# Binding the helical face of a Copia-like N-terminal domain

An exposed tryptophan is the most distinctive residue of this site. It sits in a helix of the target, just after a short loop containing a glycine, with a lysine one turn further on. The target is a retrotransposon Copia-like N-terminal domain-containing protein from Paxillus; the sequence shown may be only one domain of it.

Target sequence: MSTRKSCDAHYKIPKLDASGKNWSSWKARLEVTLTGRKLLSYLHGMKPMPIDPTVGKLPAWVPTTPAEIAEVADYKKNLKGWTEKNALVQEQITTAIPDSLFICLA

Starting binder, a minibinder of 79 residues: GKSKLEKLGIPIVRIAKEAKSIEDQKLLLDIFSNAIKSKYPGLKFRIELYEDKKTGKPRFKFRISYDKKRSETFEFDVN

Predicted starting complex, target first:
């Protein structure tokens, strides 16, 4: 889904109560919603950040072989996808947490 | 007056105490940490488990910081 639907009733879950008393139902609703969006694994940390192929290389290293070029290209694509999915999870959560919890930082 | 980090951490810990399991408490702390970092990327969060020396029971240590000098730590029971 390329367009964010933060106001969309299809993905809306009730706000977490500032007291926390609805935590169990809130968590269940969040998990069901994320499951339907195929994002649940990103909530539980089962999708780690892709590994940068330049780690352990000299700073001036560049890919030269077809295999190295493909590895760097795959990493860039996978990182973009991972970043987008994590952003969607964070947005889902942020819209479901009351703003009153953040007001002290404003 | 309480610091901004203390004011932030108090309601997070209050909500975490409502979770009925260690897994839910950890998930809740992670959820809040990540949501806050998305708005305030300079904030750092640390979640640790340790054993209370007086009771032998497990406890959370939850630390919110900008740096070594501007930080707040909260400690509460594992459920």
């Amino acid at each position: 889904m390329s367009t964010r639907k933060s106001c969309d009733a299809h993905y809306k879950i009730p706000k977490l109560d500032a007291s926390g008393k609805n935590w169990s139902s809130w968590k269940a609703r969040l998990e069901v919603t994320l499951t339907g969006r195929k994002l649940l694994s990103y909530l539980h940390g089962m999708k780690p950040m892709p590994i940068d192929p330049t780690v352990g290389k000299l700073p001036a290293w560049v890919p030269t072989t077809p295999a190295e070029i493909a590895e760097v290209a795959d990493y860039k694509k996978n990182l973009k996808g991972w970043t987008e999915k994590n952003a969607l999870v964070q947005e889902q959560i942020t819209t479901a947490i009351p703003d009153s919890l953040f007001i002290c930082l404003a | 007056g309480k610091s901004k980090l203390e004011k932030l951490g108090i309601p997070i810990v209050r909500i975490a105490k409502e979770a009925k399991s260690i897994e839910d408490q950890k998930l809740l702390l992670d959820i809040f940490s990540n949501a806050i970092k998305s708005k305030y990327p300079g904030l750092k969060f640390r979640i640790e488990l340790y054993e209370d020396k007086k009771t032998g029971k497990p406890r959370f240590k939850f630390r919110i910081s900008y740096d070594k000098k501007r930080s707040e730590t909260f400690e509460f029971d594992v459920n």

## The site and the starting binder

The tryptophan is the target's W23. Around it lay the L16 to K21 loop, helical residues such as L43, Q90 and I93, and a C-terminal stretch running from L101 and F102 to A106. The binder covered this surface mainly with its first two helices. A19, D24 and L28 met W23, while F32 sat among L16, I97 and L101.

Nothing here was tested at the bench: the structures and the effects on binding are all model predictions. Below, "the parent" means the best design so far, and each variant was built on it.

## The C-terminal corner

Carrying Y40->F, the binder was predicted to bind about as well as the parent, which stayed in place. Y40 lay in the loop after helix 2, against the target's L105, and F40 kept that contact. The lost hydroxyl probably contributed little, since the aromatic ring was what met the leucine.

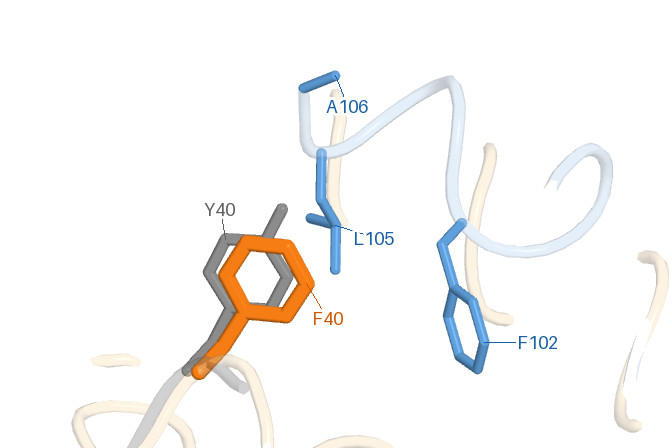
Close-up of Y40->F near the target's F102, L105 and A106, with the old side chain in gray, the new one in orange and the target's residues in blue. Dashes in these pictures mark polar contacts in a single prediction; the text counts only contacts that most of the models share.

With A35->H in place, predicted binding to the target was about the same as for the parent, which was kept. A35, on helix 2, had only grazed Q90, T94, I97 and F102. H35 sat firmly against the last three, but the binder's L43 let go of L105. That loss may have offset the gain from a larger side chain.

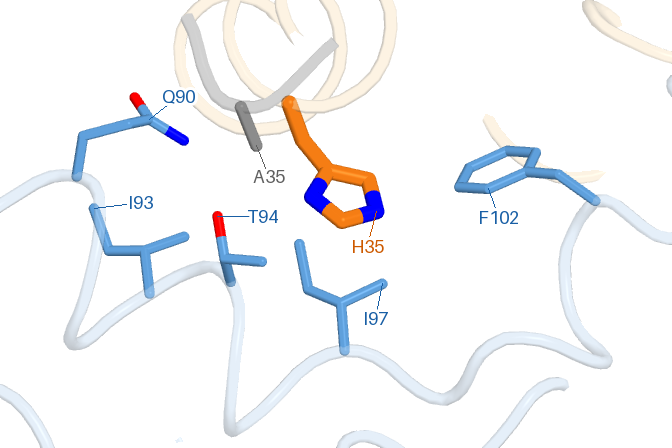
Close-up of A35->H, with the target's Q90, I93, T94, I97 and F102.

## Helix 1 along the glycine loop

The I15->V variant was a drop: it was predicted to bind the target worse, and the parent stayed. I15, on helix 1, had touched the target's L16, A18, G20 and L101; V15 held on to G20 alone. Nearby, P11 lost L101 and A19 lost W23. Valine is smaller than isoleucine, and was probably too short to fill the space.

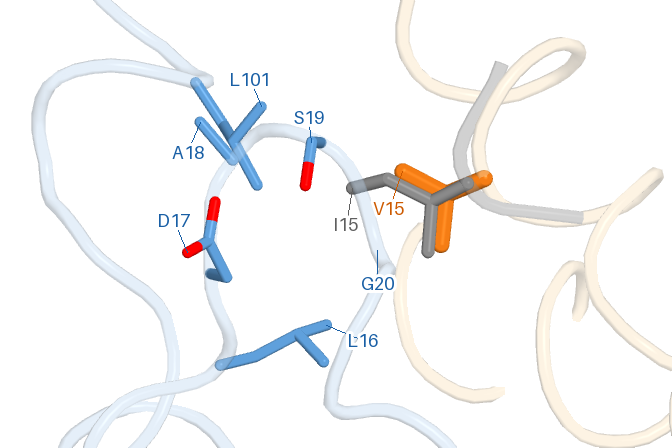
Close-up of I15->V, with the target's L16, D17, A18, S19, G20 and L101.

Carrying E18->I, the binder was predicted to bind worse than the parent, so the mutation was not carried forward. E18 had met only G20. I18 kept that contact and added L16, W23 and L101, while neighboring I15 lost A18. The contacts do not explain the result: a greasier residue touched more of the target without a predicted benefit.

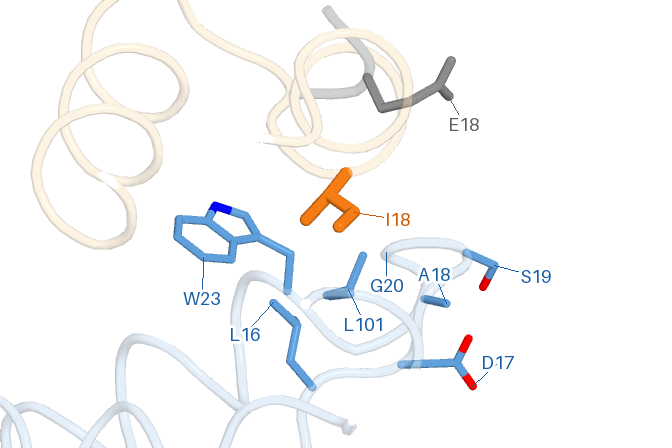
Close-up of E18->I, the old binder laid onto the new pose, with the target's L16, D17, A18, S19, G20, W23 and L101.

## Helix 1 at the C-terminal tail

With L8->F in place, predicted binding to the target was stronger than for the parent, and this variant became the new parent. L8 had sat against C104 and L105 from helix 1. F8 kept both and reached L101 and F102 as well. The larger aromatic side chain probably suited this greasy patch better, even though I31 lost L43 and I36 lost F102.

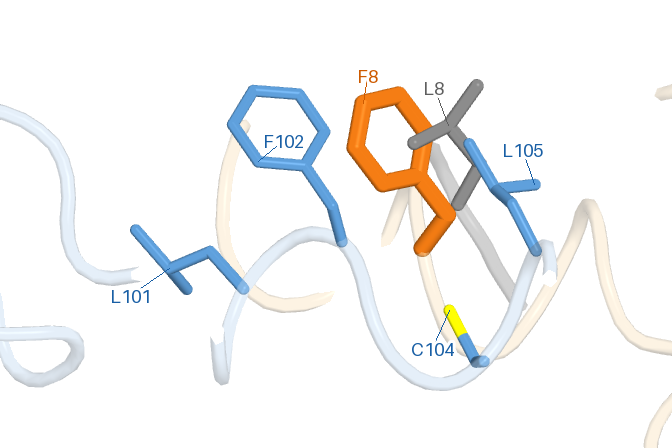
Close-up of L8->F, with the target's L101, F102, C104 and L105.

The K4->F/Y66->W variant was a large drop in predicted binding, and the parent stayed. K4, near the start of helix 1, had sat against C104, and its side chain had hydrogen-bonded to the backbone of A106. F4 only grazed C104 and could not replace that bond, a likely part of the loss. Y66, on strand 2, had merely brushed L105, and W66 made no steady contact. The two mutations were not separated.

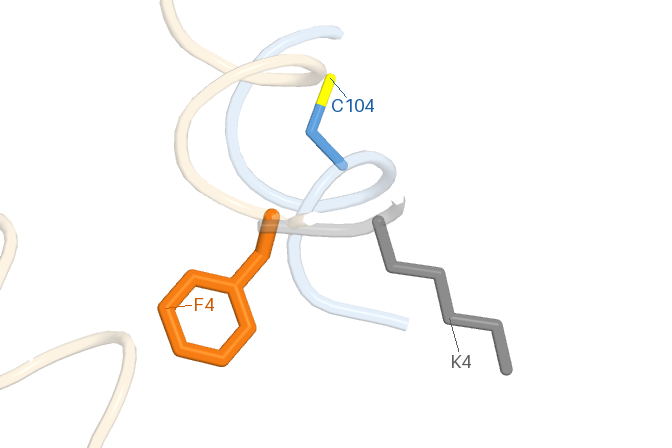
Close-up of K4->F, the old binder laid onto the new pose, with the target's C104.

## Across both helices

Carrying R14->E/A35->R, the binder was predicted to bind far worse than the parent, which was kept. On helix 1, R14 had rested on S19, which E14 only skimmed. On helix 2, A35 had met F102, but R35 lost it and just touched Q90. Arginine is long and charged, so it probably fitted poorly where alanine had met an aromatic ring. The share owed to each mutation is unknown.

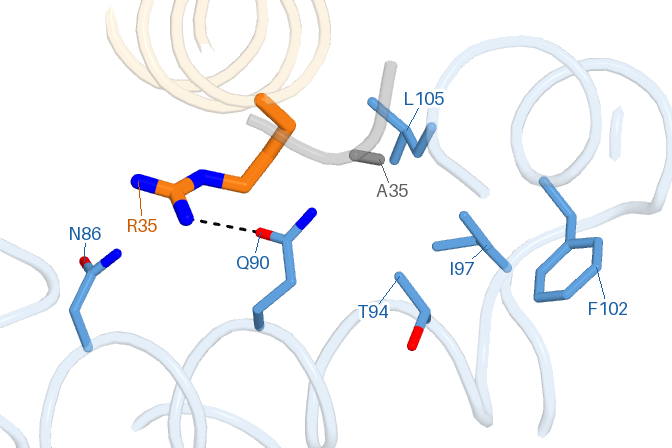
Close-up of A35->R, with the target's N86, Q90, T94, I97, F102 and L105.

With K37->E in place, predicted binding to the target was weaker than for the parent, which remained. Neither K37 nor E37, on helix 2, had a steady target contact, so the site itself offers no explanation. Elsewhere K4 lost C104 and D24 lost its hydrogen bond to W23, while I15 gained L101 and I36 gained F102.

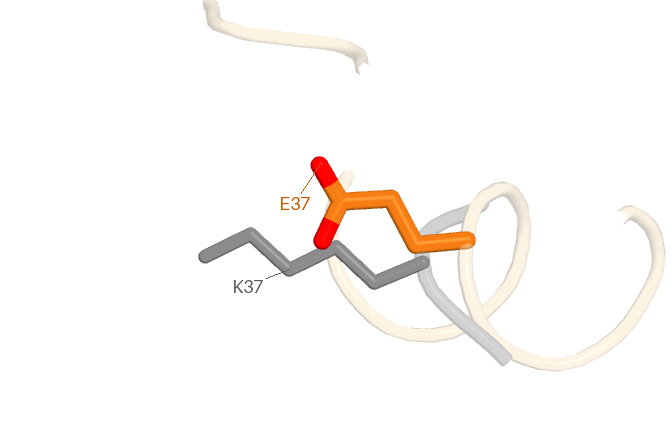
Close-up of K37->E, where no target residue is close enough to be drawn.

The L28->Y/A35->G variant was a large drop in predicted binding, and the parent stayed. Both positions are on helix 2, where L28 had covered W23 and A35 had met F102. The model did not place either new residue reliably, so the contacts cannot say what went wrong. Glycine loosens helices in general, which may have contributed, but neither mutation was isolated.

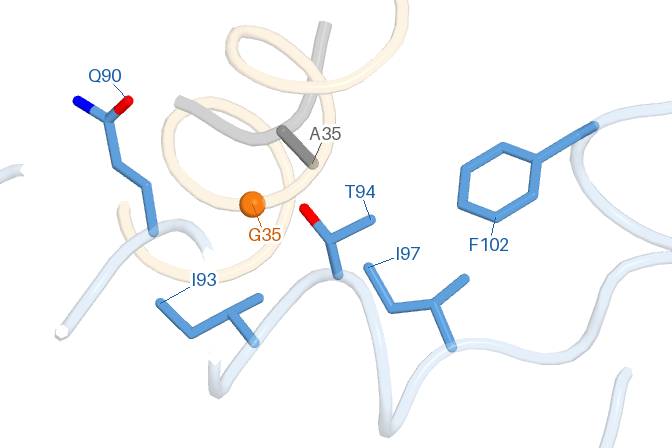
Close-up of A35->G, with the target's Q90, I93, T94, I97 and F102.

## The loop at position 40 and the patch around L43

Carrying Y40->F, now alongside F8, the binder was again predicted to bind about as well as the parent, which did not change. Y40 had touched F102 and L105, and so did F40. As before, the hydroxyl seemed dispensable.

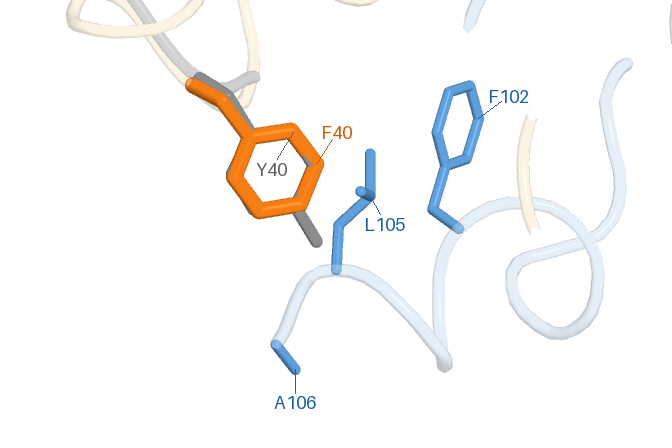
Close-up of Y40->F beside F8, with the target's F102, L105 and A106.

With Y40->F/Y66->K in place, predicted binding to the target was about the same as for the parent, which was kept. F40 held F102 and L105. Y66 had only grazed L105, and K66 made no steady contact, so there was probably little at that strand position to lose.

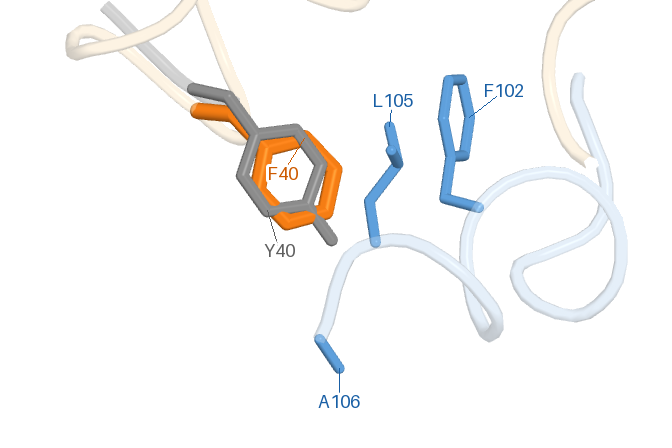
Close-up of Y40->F from the variant with Y66->K, with the target's F102, L105 and A106.

The N34->F/Y40->F variant was a keeper: it was predicted to bind the target better, and became the new parent. N34, on helix 2, had no steady contact, whereas F34 met L43, V89, Q90 and I93. F40 kept F102 and L105 and added A106. Y40->F alone had made no difference on this same parent, so the gain probably came from N34->F, which set a large aromatic side chain on a mostly greasy patch.

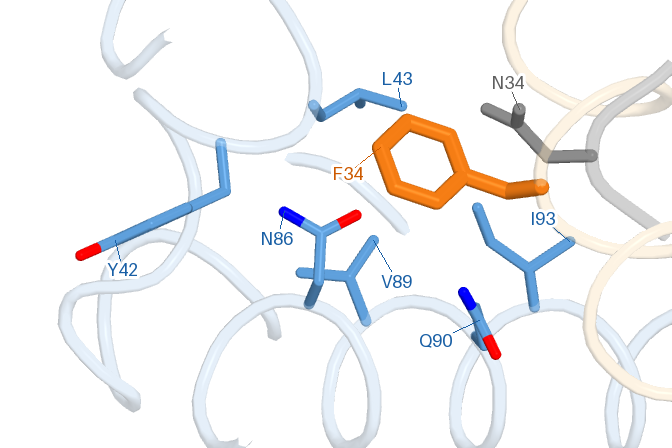
Close-up of N34->F, with the target's Y42, L43, N86, V89, Q90 and I93.

## From S19 to Q90

Carrying R14->P/I36->T, the binder was predicted to bind worse than the parent, which stayed. P14 still touched S19. T36 kept L105 but lost F102, and F8 lost both L101 and F102. Threonine is smaller and more polar than isoleucine, so it probably suited F102 less well. What the proline did on its own is unknown.

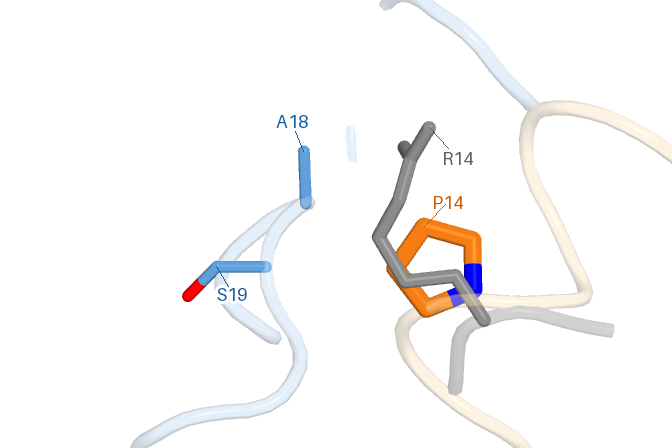
Close-up of R14->P from the variant with I36->T, with the target's A18 and S19.

With K4->R/S38->Y in place, predicted binding to the target was far weaker than for the parent, which was kept. K4 had grazed C104 and A106, and R4 reached neither steadily. On helix 2, Y38 stayed on Q90 as S38 had. F8 lost F102 and R14 lost S19, so helix 1 seems to have settled less well, though the contacts do not show which mutation was responsible.

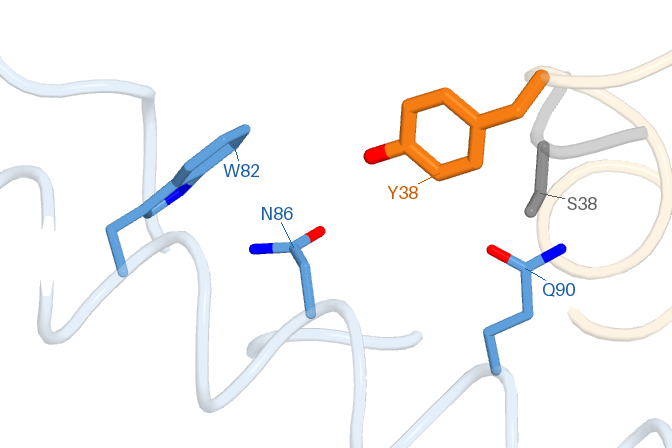
Close-up of S38->Y from the variant with K4->R, the old binder laid onto the new pose, with the target's W82, N86 and Q90.

## Facing W23, and further along helix 2

The A19->F variant was a large drop in predicted binding, and the parent stayed. A19 had sat against W23, and F19 still did. Around it, however, K7 lost C104, F8 lost F102 and I15 lost A18. Phenylalanine was probably too bulky for this closely packed spot on helix 1.

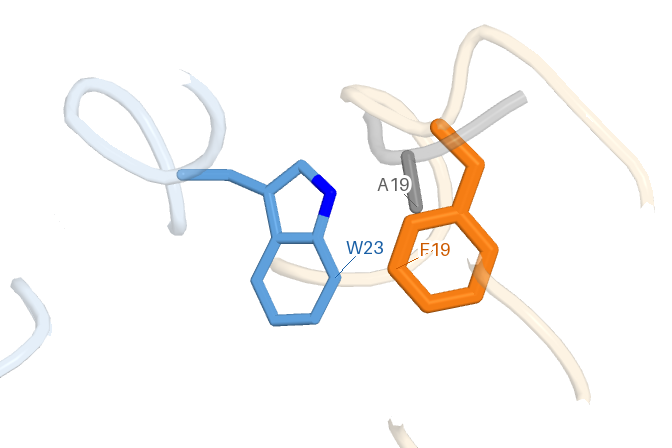
Close-up of A19->F, with the target's W23.

Carrying D30->N/S38->Y, the binder was predicted to bind better than the parent, and it became the new parent. D30 had no steady contact, while the side chain of N30 hydrogen-bonded to the backbone of L43. Y38 kept Q90 and added E91 and T94. Tyrosine's size and mixed character probably suited that polar stretch, but the two mutations were never tested apart.

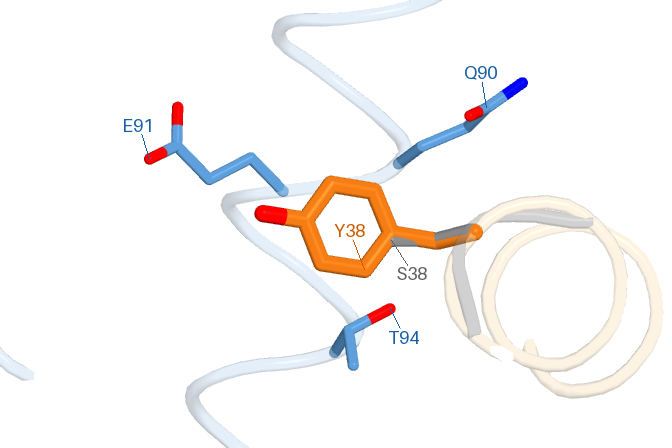
Close-up of S38->Y from the variant with D30->N, with the target's Q90, E91 and T94.

## Helix 1 from K4 to A19

With K4->M in place, predicted binding to the target was weaker than for the parent, which was kept. K4 had only skimmed C104 and A106, and M4 made no steady contact. F8 also lost L101, and I15 lost A18 and W23. So slight a contact at position 4 does not fully explain the result.

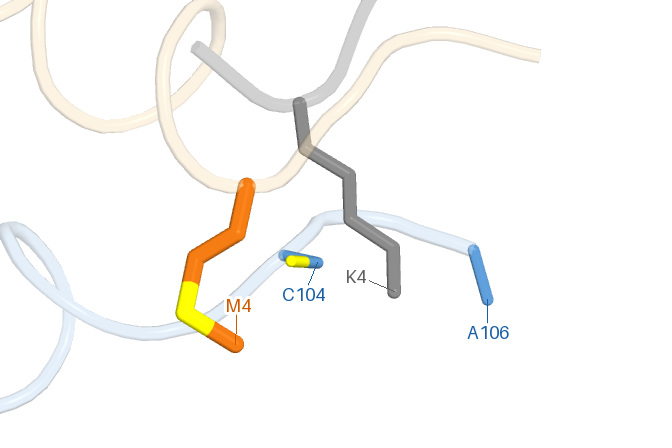
Close-up of K4->M, with the target's C104 and A106.

The R14->P/A19->M variant was a large drop in predicted binding, and the parent stayed. P14 still met S19 and M19 still met W23, but K7 lost C104 and F8 lost L101 and F102. Proline tends to disturb a helix, which could account for shifts along helix 1. The larger residue at 19 may have done so too.

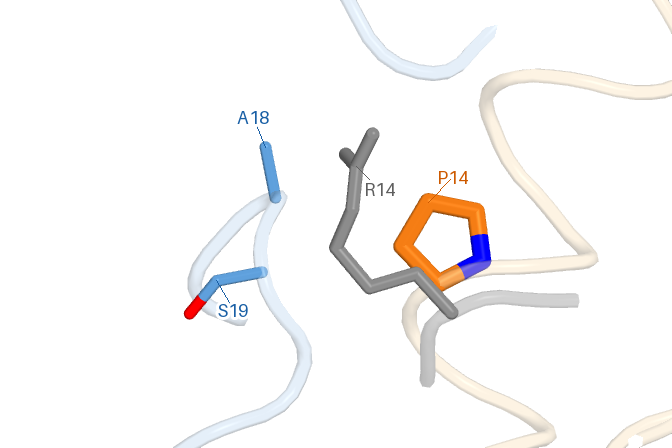
Close-up of R14->P from the variant with A19->M, with the target's A18 and S19.

## The final design

The best design was therefore the D30->N/S38->Y variant, which also carried L8->F, N34->F and Y40->F. It was predicted to bind far better than the starting binder.

Final binder: GKSKLEKFGIPIVRIAKEAKSIEDQKLLLNIFSFAIKYKFPGLKFRIELYEDKKTGKPRFKFRISYDKKRSETFEFDVN

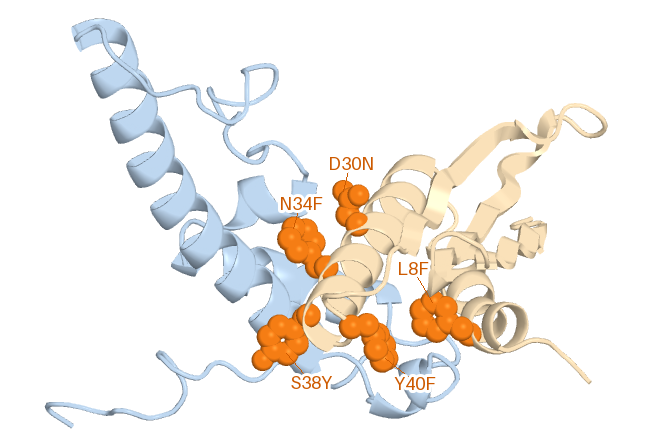
The whole final complex, target in pale blue and binder in pale orange, with the side chains that differ from the start shown as orange spheres.

## What this target wants from a binder

The predictions favored two helices that bury greasy and aromatic side chains. At position 8, phenylalanine was preferred to leucine against L101, F102 and L105. At 34, a large aromatic residue suited the patch of Y42, L43, V89 and I93. Position 40 needed an aromatic ring, the only kind tried there, with or without the hydroxyl.

Beside the 16 to 20 loop, the predictions favored isoleucine over valine at 15 and glutamate over isoleucine at 18. Position 19 should stay small where it meets W23: phenylalanine failed alone, and methionine failed alongside a proline. Lysine looked best at 4, since every replacement was predicted to weaken binding, though only methionine was tried alone. Lysine was also preferred to glutamate at 37, for reasons the contacts leave open.

Asparagine at 30 and tyrosine at 38 were favored as a pair, reaching L43 and the Q90 to T94 stretch. Position 35 tolerated histidine; arginine and glycine appeared only in variants that fared far worse, each with a second mutation. Replacing R14 is best avoided, with the same caution, as is trading greasy contacts with F102 for small polar ones. D24, which paired with K27 and hydrogen-bonded to W23, and K39, which paired with D99, were never varied, so they are sensible to keep but unproven.